Researcher: The surface this nanobody covers is a largely hydrophobic helix face, with a neighbouring loop and strand, on a STAS/SEC14 domain-containing protein from Alphaproteobacteria. Numbering runs sequentially along each chain, without an antibody scheme.

The target is: MKHAGFEIEIDRDRDILTLRYVGTLTFDVAQRALETCFSDPAVTASTLVLLDTTSAHVHEIDVSWLRRYQAYKDARGYPPQLTALVVSRYEGNQLLGQLWAAMRAMKTPESAGVFTDEQAAIDWLLERRVTPMSATMSA

The starting binder is: QVQLVESGGGLVQPGRSLRLSCAASGYTGKILYMAWYRQAPGKQRELVASIVGESFTMYADSVKGRFTISRDNGKNTVYLQMNSLKPEDTAVYYCNVGAPQYWGQGTQVTVSS

The two are predicted to dock like this:
């Protein structure tokens, strides 16, 4: 079911949550999306996240907004999750996505990727789930 | 296709400096995110510094004030200036670009008397 400003799908076989923002991505929309996602018992710290902003207007988002967003997640105790962000091809949107990923990396290294192709994002999520530290151990 | 080549590592005495370089090739266009990670024996790989766009930089607390990340404008080359080196900085240093991430082979930095 559509929500105001976002859509949610859960693929239980792959443990992938798809969150798609639609229209102006305000802080209120993002806050409601987080609350909706983390209220679902199928969503855990190991859930892979496909985050799609290609149909969103992100002109309100800057460094201050991203810091506020992270502070909100921290205050609510929302766990970090491996997340692939799909952005539009516009250079400003790609730069903003890379800023978001860099801020994530300071707290949760290697937990974020930024893509302009949804299938590449999904492939990356699945590959990252199966190549943890155990994949580098010798027999 | 995309290749990252690190250079500038070595053995130095405590208190000295090193400058690491990483050149990316095989990438079409400008890389917007470039970073340095390090991994000491028996430890997890950790982020040291990152740069987004031309000048937005972030640092791990353990290196703030001692290390400086920078890049050449118009090139896909990133640098790490490491001043006031300590034995605790001993590690293999990896160049990273993306996301999605591409990794270099690493360059050894050893700080020892």
């Amino acid at each position: 079911m559509k929500h105001a400003g976002f859509e949610i799908e859960i693929d239980r076989d792959r443990d992938i949550l798809t969150l798609r923002y639609v229209g102006t991505l305000t802080f209120d929309v993002a806050q409601r999306a987080l609350e909706t996602c983390f209220s679902d018992p199928a969503v855990t710290a190991s859930t892979l996240v496909l985050l799609d902003t290609t149909s969103a207007h992100v002109h309100e988002i800057d460094v201050s907004w991203l810091r506020r967003y992270q502070a909100y997640k921290d205050a609510r105790g929302y766990p970090p999750q491996l997340t692939a962000l799909v952005v539009s091809r516009y250079e400003g949107n790609q730069l903003l996505g890379q800023l978001w990923a860099a801020m994530r990396a300071m707290k949760t290294p290697e937990s974020a990727g930024v893509f302009t192709d949804e299938q590449a994002a999904i492939d990356w999520l699945l590959e990252r789930r199966v190549t943890p530290m155990s994949a580098t151990m010798s027999a | 296709q995309v290749q990252l080549v690190e250079s500038g590592g070595g053995l130095v005495q405590p208190g000295r400096s090193l400058r690491l370089s990483c050149a990316a090739s095989g990438y079409t266009g400008k890389i917007l995110y470039m970073a340095w990670y390090r991994q000491a024996p028996g430890k997890q790989r950790e982020l040291v510094a990152s740069i987004v766009g031309e000048s937005f930089t972030m640092y791990a607390d353990s290196v703030k004030g001692r290390f400086t990340i920078s890049r050449d404008n118009g090139k896909n080359t990133v640098y790490l200036q490491m001043n006031s080196l300590k034995p605790e900085d001993t590690a293999v240093y990896y160049c990273n670009v993306g996301a999605p991430q591409y990794w270099g082979q690493g360059t050894q930095v050893t700080v020892s008397s």

Modeller: Every structure and binding outcome here is computed, not measured. Each step is compared with the working design, the best so far.

Researcher: Is p.Pro100Lys predicted to make a better or a worse binder?

Modeller: A far worse one. The binder's Pro100, in CDR3, rests against target Phe115 and Trp124, and with lysine no reliable pose emerges. A flexible, charged chain probably suits that aromatic patch less than a compact ring does.

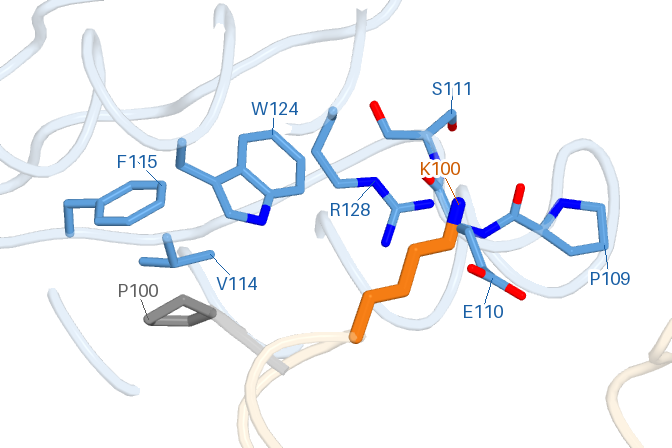
Binder p.Pro100Lys overlaid on the earlier pose near target Phe115 and Trp124, with the old side chain gray, the new one orange and target residues blue. These views use one predicted model apiece and draw its polar contacts as dashes; only those that persist from model to model count as bonds in the text.

Researcher: Does p.Gly53Tyr disrupt the modelled association?

Modeller: Yes, severely. The binder's Gly53, in CDR2, only grazes target Leu95. Tyrosine leaves the placement uncertain, perhaps because the loop needs glycine's small size or backbone freedom.

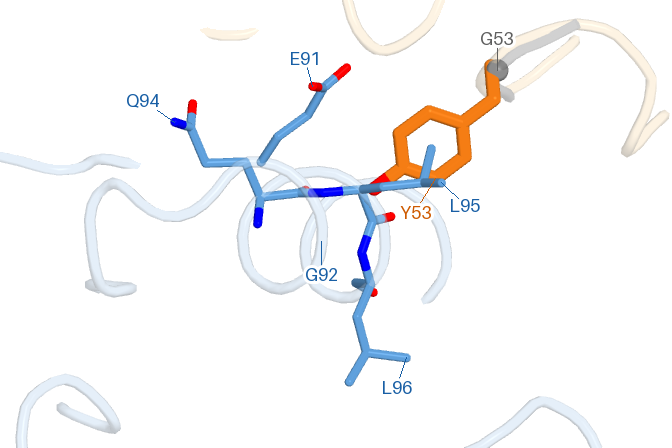
Binder p.Gly53Tyr overlaid on the earlier pose near target Glu91, Gln94 and Leu95.

Researcher: Does p.Gly98Leu strengthen the predicted hold?

Modeller: No, it gets much weaker. The binder's Gly98, in CDR3, lightly brushes the target's Gln98. With leucine there is no dependable pose; a greasy branched group may sit badly beside that polar amide.

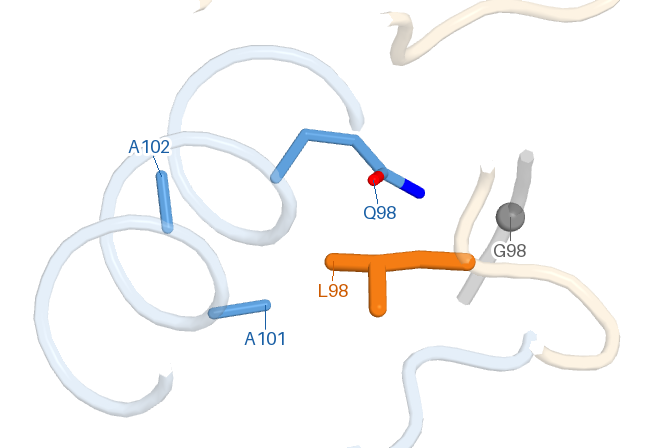
Binder p.Gly98Leu with target Gln98, Ala101 and Ala102.

Researcher: What does p.Tyr33Pro do to the computed strength of the complex?

Modeller: It weakens it greatly. The binder's Tyr33, in CDR1, lies against target Gln98 and Ala102. Proline yields no settled complex, possibly because it restricts the backbone and removes a backbone hydrogen-bond donor.

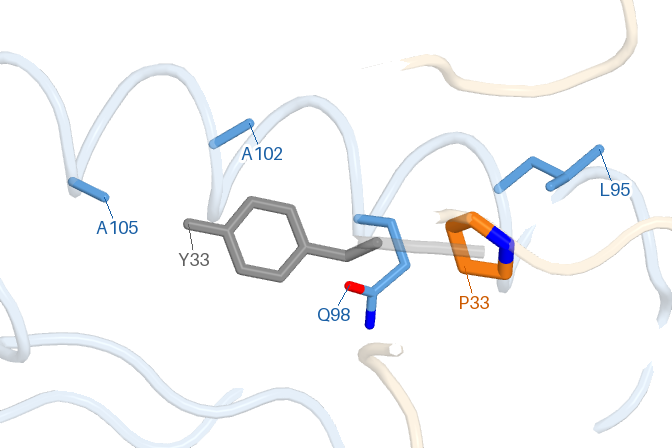
Binder p.Tyr33Pro with target Gln98 and Ala102.

Researcher: True or false: p.Ser50Val + p.Gly53Tyr changes predicted binding very little.

Modeller: False; it deteriorates sharply. These CDR2 residues originally just skim target Ala102 and Leu95, respectively, and the variant cannot be placed reliably. The tyrosine is already damaging alone, so we learn only that valine does not rescue it.

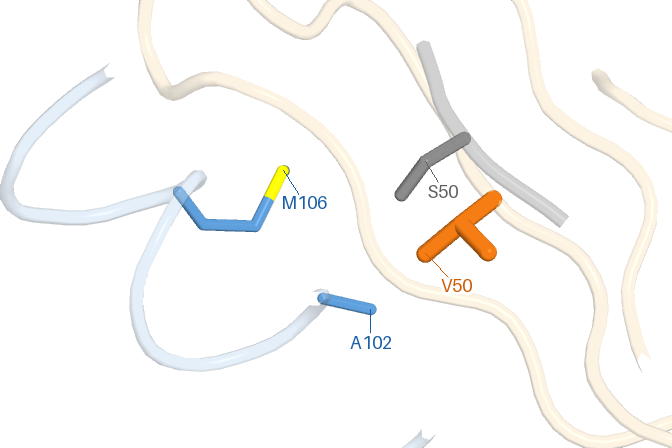
Binder p.Ser50Val with target Ala102 and Met106.

Researcher: Is the binder expected to be better or worse with p.Gly53Gln?

Modeller: Worse, though less so than with tyrosine. Glycine's slight contact with target Leu95 again gives way to an uncertain pose. A slimmer, polar side chain also costs something, which supports a preference for glycine.

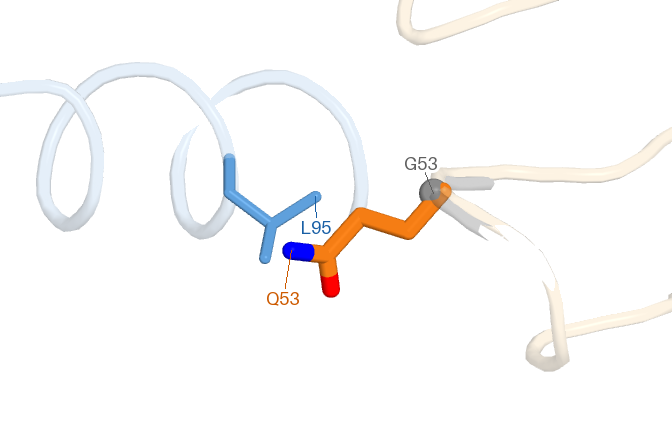
Binder p.Gly53Gln overlaid on the earlier pose beside target Leu95.

Researcher: Does p.Gln101Thr disrupt association in the prediction?

Modeller: Yes, badly. The binder's Gln101, in CDR3, has only marginal contact with target Glu110, yet threonine leaves no trustworthy pose. The contacts do not explain so large a loss.

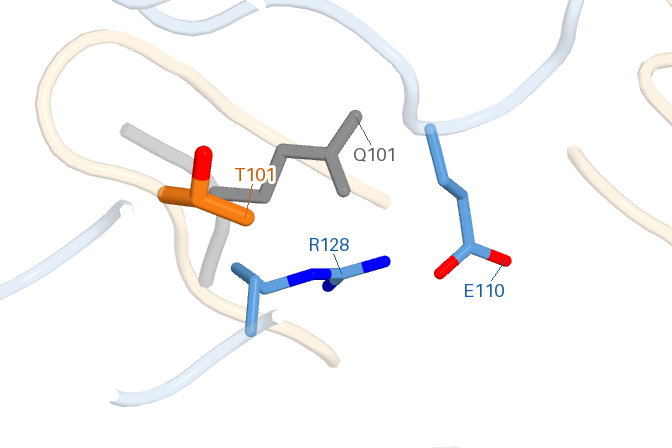
Binder p.Gln101Thr overlaid on the earlier pose near target Glu110 and Arg128.

Researcher: Does p.Pro100His + p.Gln101Asp tighten the modelled grip?

Modeller: No, it loosens, and the placement becomes doubtful. Histidine replaces the proline lying on target Phe115 and Trp124, while aspartate may bring a negative charge near target Glu110. Either could be responsible.

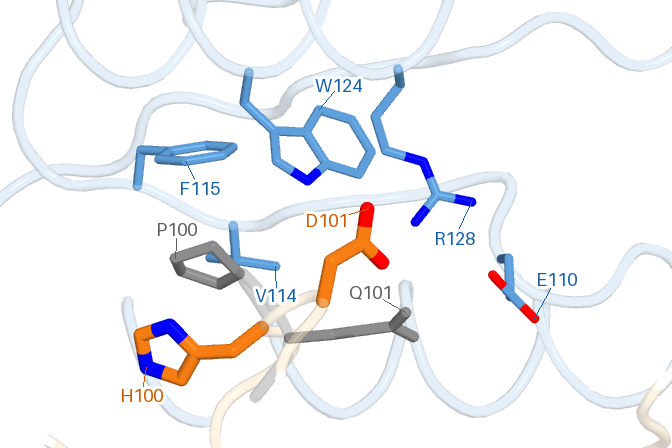
Binder p.Pro100His + p.Gln101Asp overlaid on the earlier pose near target Glu110, Phe115 and Trp124.

Researcher: How does p.Met58Asn + p.Pro100Leu affect the complex's predicted strength?

Modeller: It weakens it, leaving no clear pose. The binder's Met58, in CDR2, covers target Ala102, Met103 and Met106, a nonpolar patch that probably suits asparagine poorly. Leucine keeps binder position 100 hydrophobic but gives up proline's rigidity. The two effects cannot be separated.

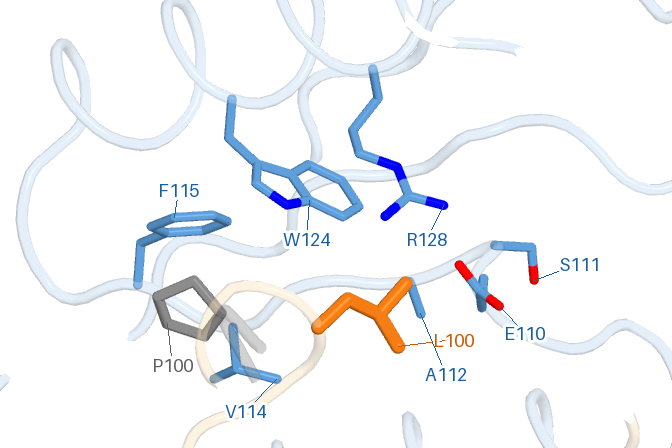
Binder p.Pro100Leu overlaid on the earlier pose near target Phe115 and Trp124.

Researcher: True or false: p.Leu32Pro leaves computed binding about the same.

Modeller: False; it falls steeply. The binder's Leu32, in CDR1, leans on target Gln94 and Gln98. Proline gives no reliable arrangement, perhaps because it has less reach and constrains the loop.

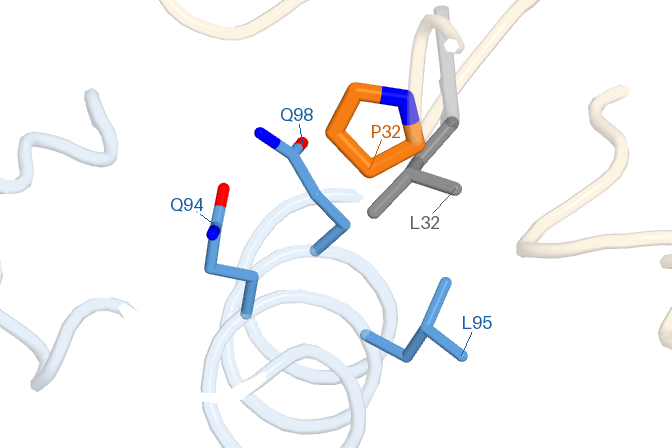
Binder p.Leu32Pro with target Gln94, Leu95 and Gln98.

Researcher: Does p.Gly98Val give a better or a worse predicted binder?

Modeller: A much worse one. Glycine's faint contact with target Gln98 gives way to an unresolved pose. Like leucine, valine is branched and nonpolar, which suggests that this kind of side chain fits poorly here.

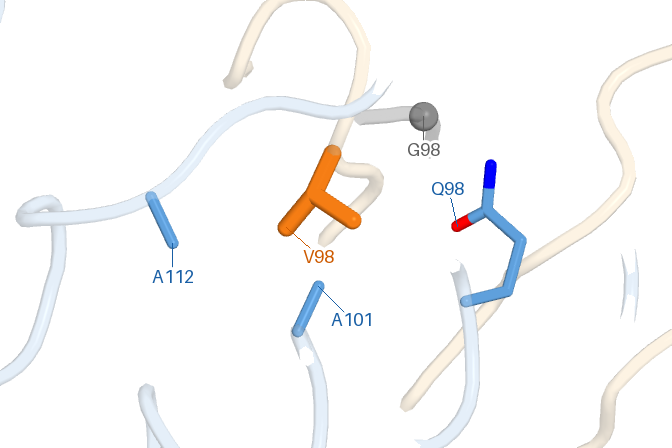
Binder p.Gly98Val with target Gln98, Ala101 and Ala112.

Researcher: Is p.Tyr33Asp expected to disrupt association?

Modeller: Yes, heavily. Tyrosine lies on target Gln98 and Ala102, whereas aspartate produces no convincing pose. Burying a short, charged group against that uncharged stretch of helix is probably costly.

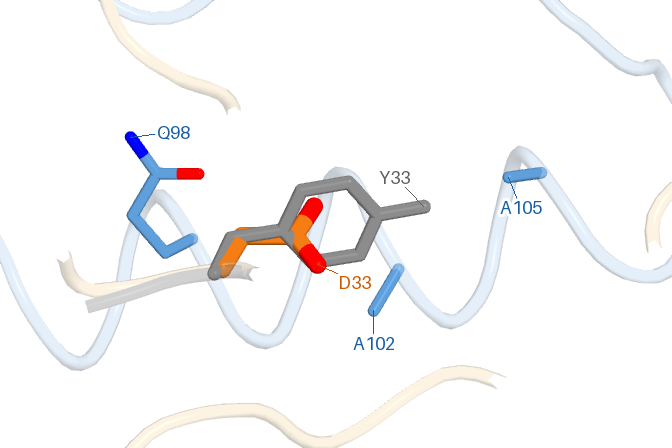
Binder p.Tyr33Asp overlaid on the earlier pose near target Gln98, Ala102 and Ala105.

Researcher: Does p.Tyr33Leu + p.Val52Phe strengthen the computed hold?

Modeller: No, it is far weaker, with no secure placement. Leucine removes tyrosine's polar group from a position touching target Gln98. The binder's Val52, in CDR2, fits against target Gln98 and Leu99, where phenylalanine may be too large. Neither mutation can be blamed alone.

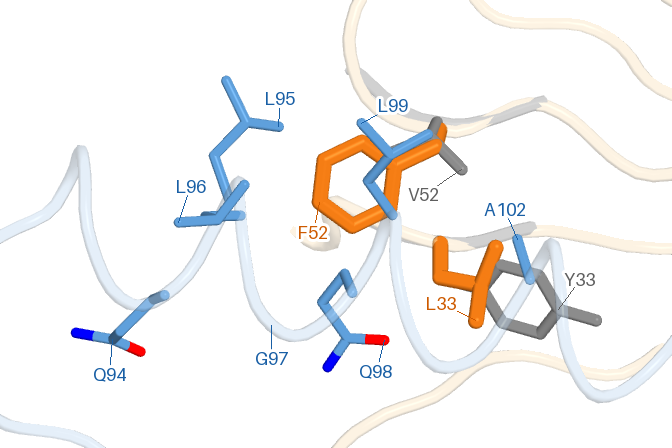
Binder p.Tyr33Leu + p.Val52Phe overlaid on the earlier pose near target Gln98, Leu99 and Ala102.

Researcher: What does p.Leu32Tyr + p.Gly53Leu do to predicted binding?

Modeller: It weakens it, and the pose is uncertain. Both mutations add bulk, where binder Leu32 meets target Gln94 and Gln98 and where binder Gly53 skims target Leu95. Losing glycine could be enough, given its other replacements, so tyrosine's share is unknown.

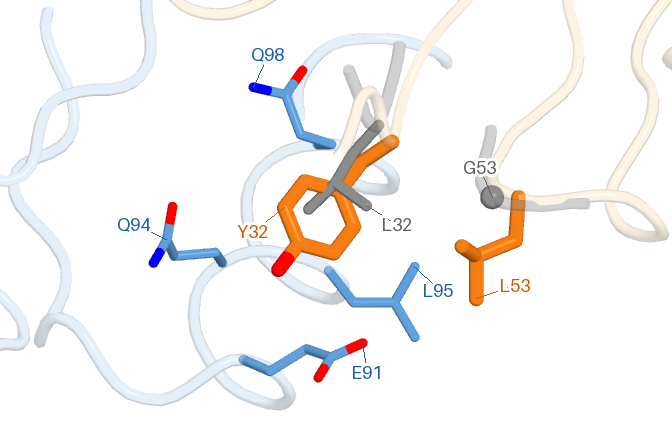
Binder p.Leu32Tyr + p.Gly53Leu with target Gln94, Leu95 and Gln98.

Researcher: True or false: p.Met58Leu + p.Gly98Asn makes little difference to modelled binding.

Modeller: False; it improves greatly, and this becomes the working design. Binder Leu58 covers target Ala102, Met103 and Met106, as methionine does, and binder Asn98, like glycine, only brushes target Gln98. Elsewhere, binder Pro100 gains contact with target Gly113, while binder Leu32 loses its contact with target Gln98.

Leucine may fill the hydrophobic patch with less flexibility to lose, and asparagine may suit its polar neighbour better than leucine or valine does. Such similar contacts do not fully explain the gain, and neither mutation can take the credit alone.

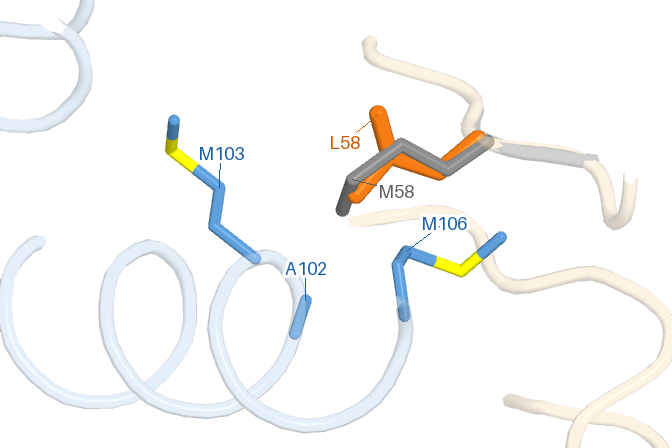
Binder p.Met58Leu with target Ala102, Met103 and Met106.

Researcher: Is p.Leu58Trp predicted to make that binder better or worse?

Modeller: Far worse, so leucine stays. It fits against target Ala102, Met103 and Met106, whereas tryptophan has no credible pose. Being hydrophobic seems insufficient; the broad double ring probably crowds the helix.

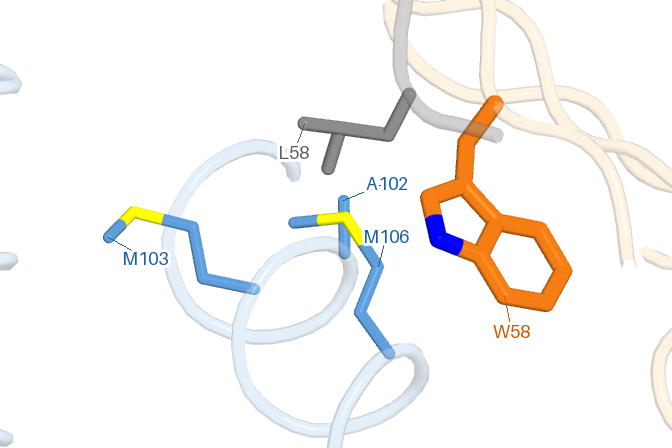
Binder p.Leu58Trp with target Ala102, Met103 and Met106.

Researcher: Does p.Tyr33Gln disrupt the computed association?

Modeller: No, it promotes it, and the working design takes this mutation too. Glutamine keeps tyrosine's contact with target Gln98 but drops the one with Ala102, and binder Leu58 no longer rests on target Met106. Fewer contacts do not explain an improvement. Still, the ring appears dispensable: a neutral polar side chain may suit target Gln98 without proline's constraint or aspartate's charge.

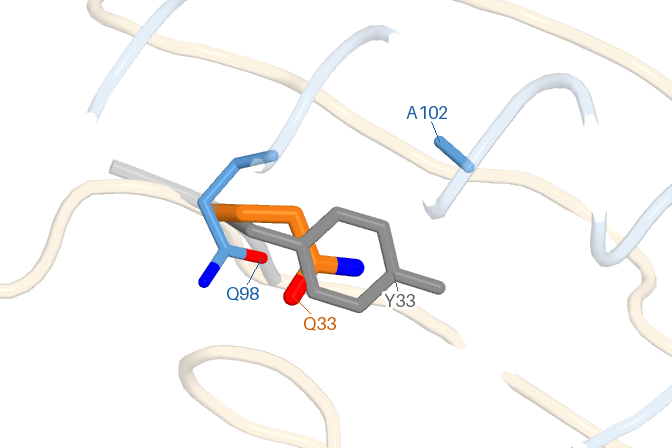
Binder p.Tyr33Gln with target Gln98 and Ala102.

Researcher: Which design comes out best overall?

Modeller: The one carrying p.Tyr33Gln + p.Met58Leu + p.Gly98Asn. It is predicted to bind far better than the start, with a confidently modelled interface.

Its sequence is: QVQLVESGGGLVQPGRSLRLSCAASGYTGKILQMAWYRQAPGKQRELVASIVGESFTLYADSVKGRFTISRDNGKNTVYLQMNSLKPEDTAVYYCNVNAPQYWGQGTQVTVSS

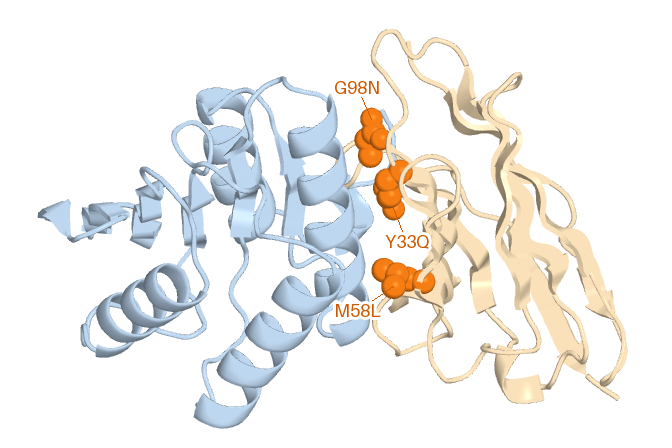
The whole final complex, with the target pale blue, the binder pale orange and side chains that differ from the start as orange spheres.

Researcher: What does this target want from a binder?

Modeller: The predictions favor hydrophobic cover along the helix. Binder Leu32 meets target Gln94 and Leu95, Val52 meets target Gln98 and Leu99, and Phe56 meets target Val63 and Leu99. Binder Leu58 lies on target Ala102 and Met103, and framework Leu47 on target Ala105 and Met106. Around target Gln98, they favor neutral amides at binder positions 33 and 98, although the asparagine is supported only together with Leu58.

In CDR3, binder Ala99 uses its backbone to hydrogen-bond with target Gln98 and the backbone of target Val114, while Pro100 sits on target Gly113, Phe115 and Trp124. Binder Lys30 and Arg45 form salt bridges with target Glu91 and Glu110, respectively, and binder Trp103 also rests on Glu110. No step tests those polar anchors directly.

On the binder, the predictions favor keeping Gly53, Pro100 and Gln101, and avoiding proline at 32 or 33, aspartate at 33, tryptophan at 58, and branched nonpolar side chains at 98.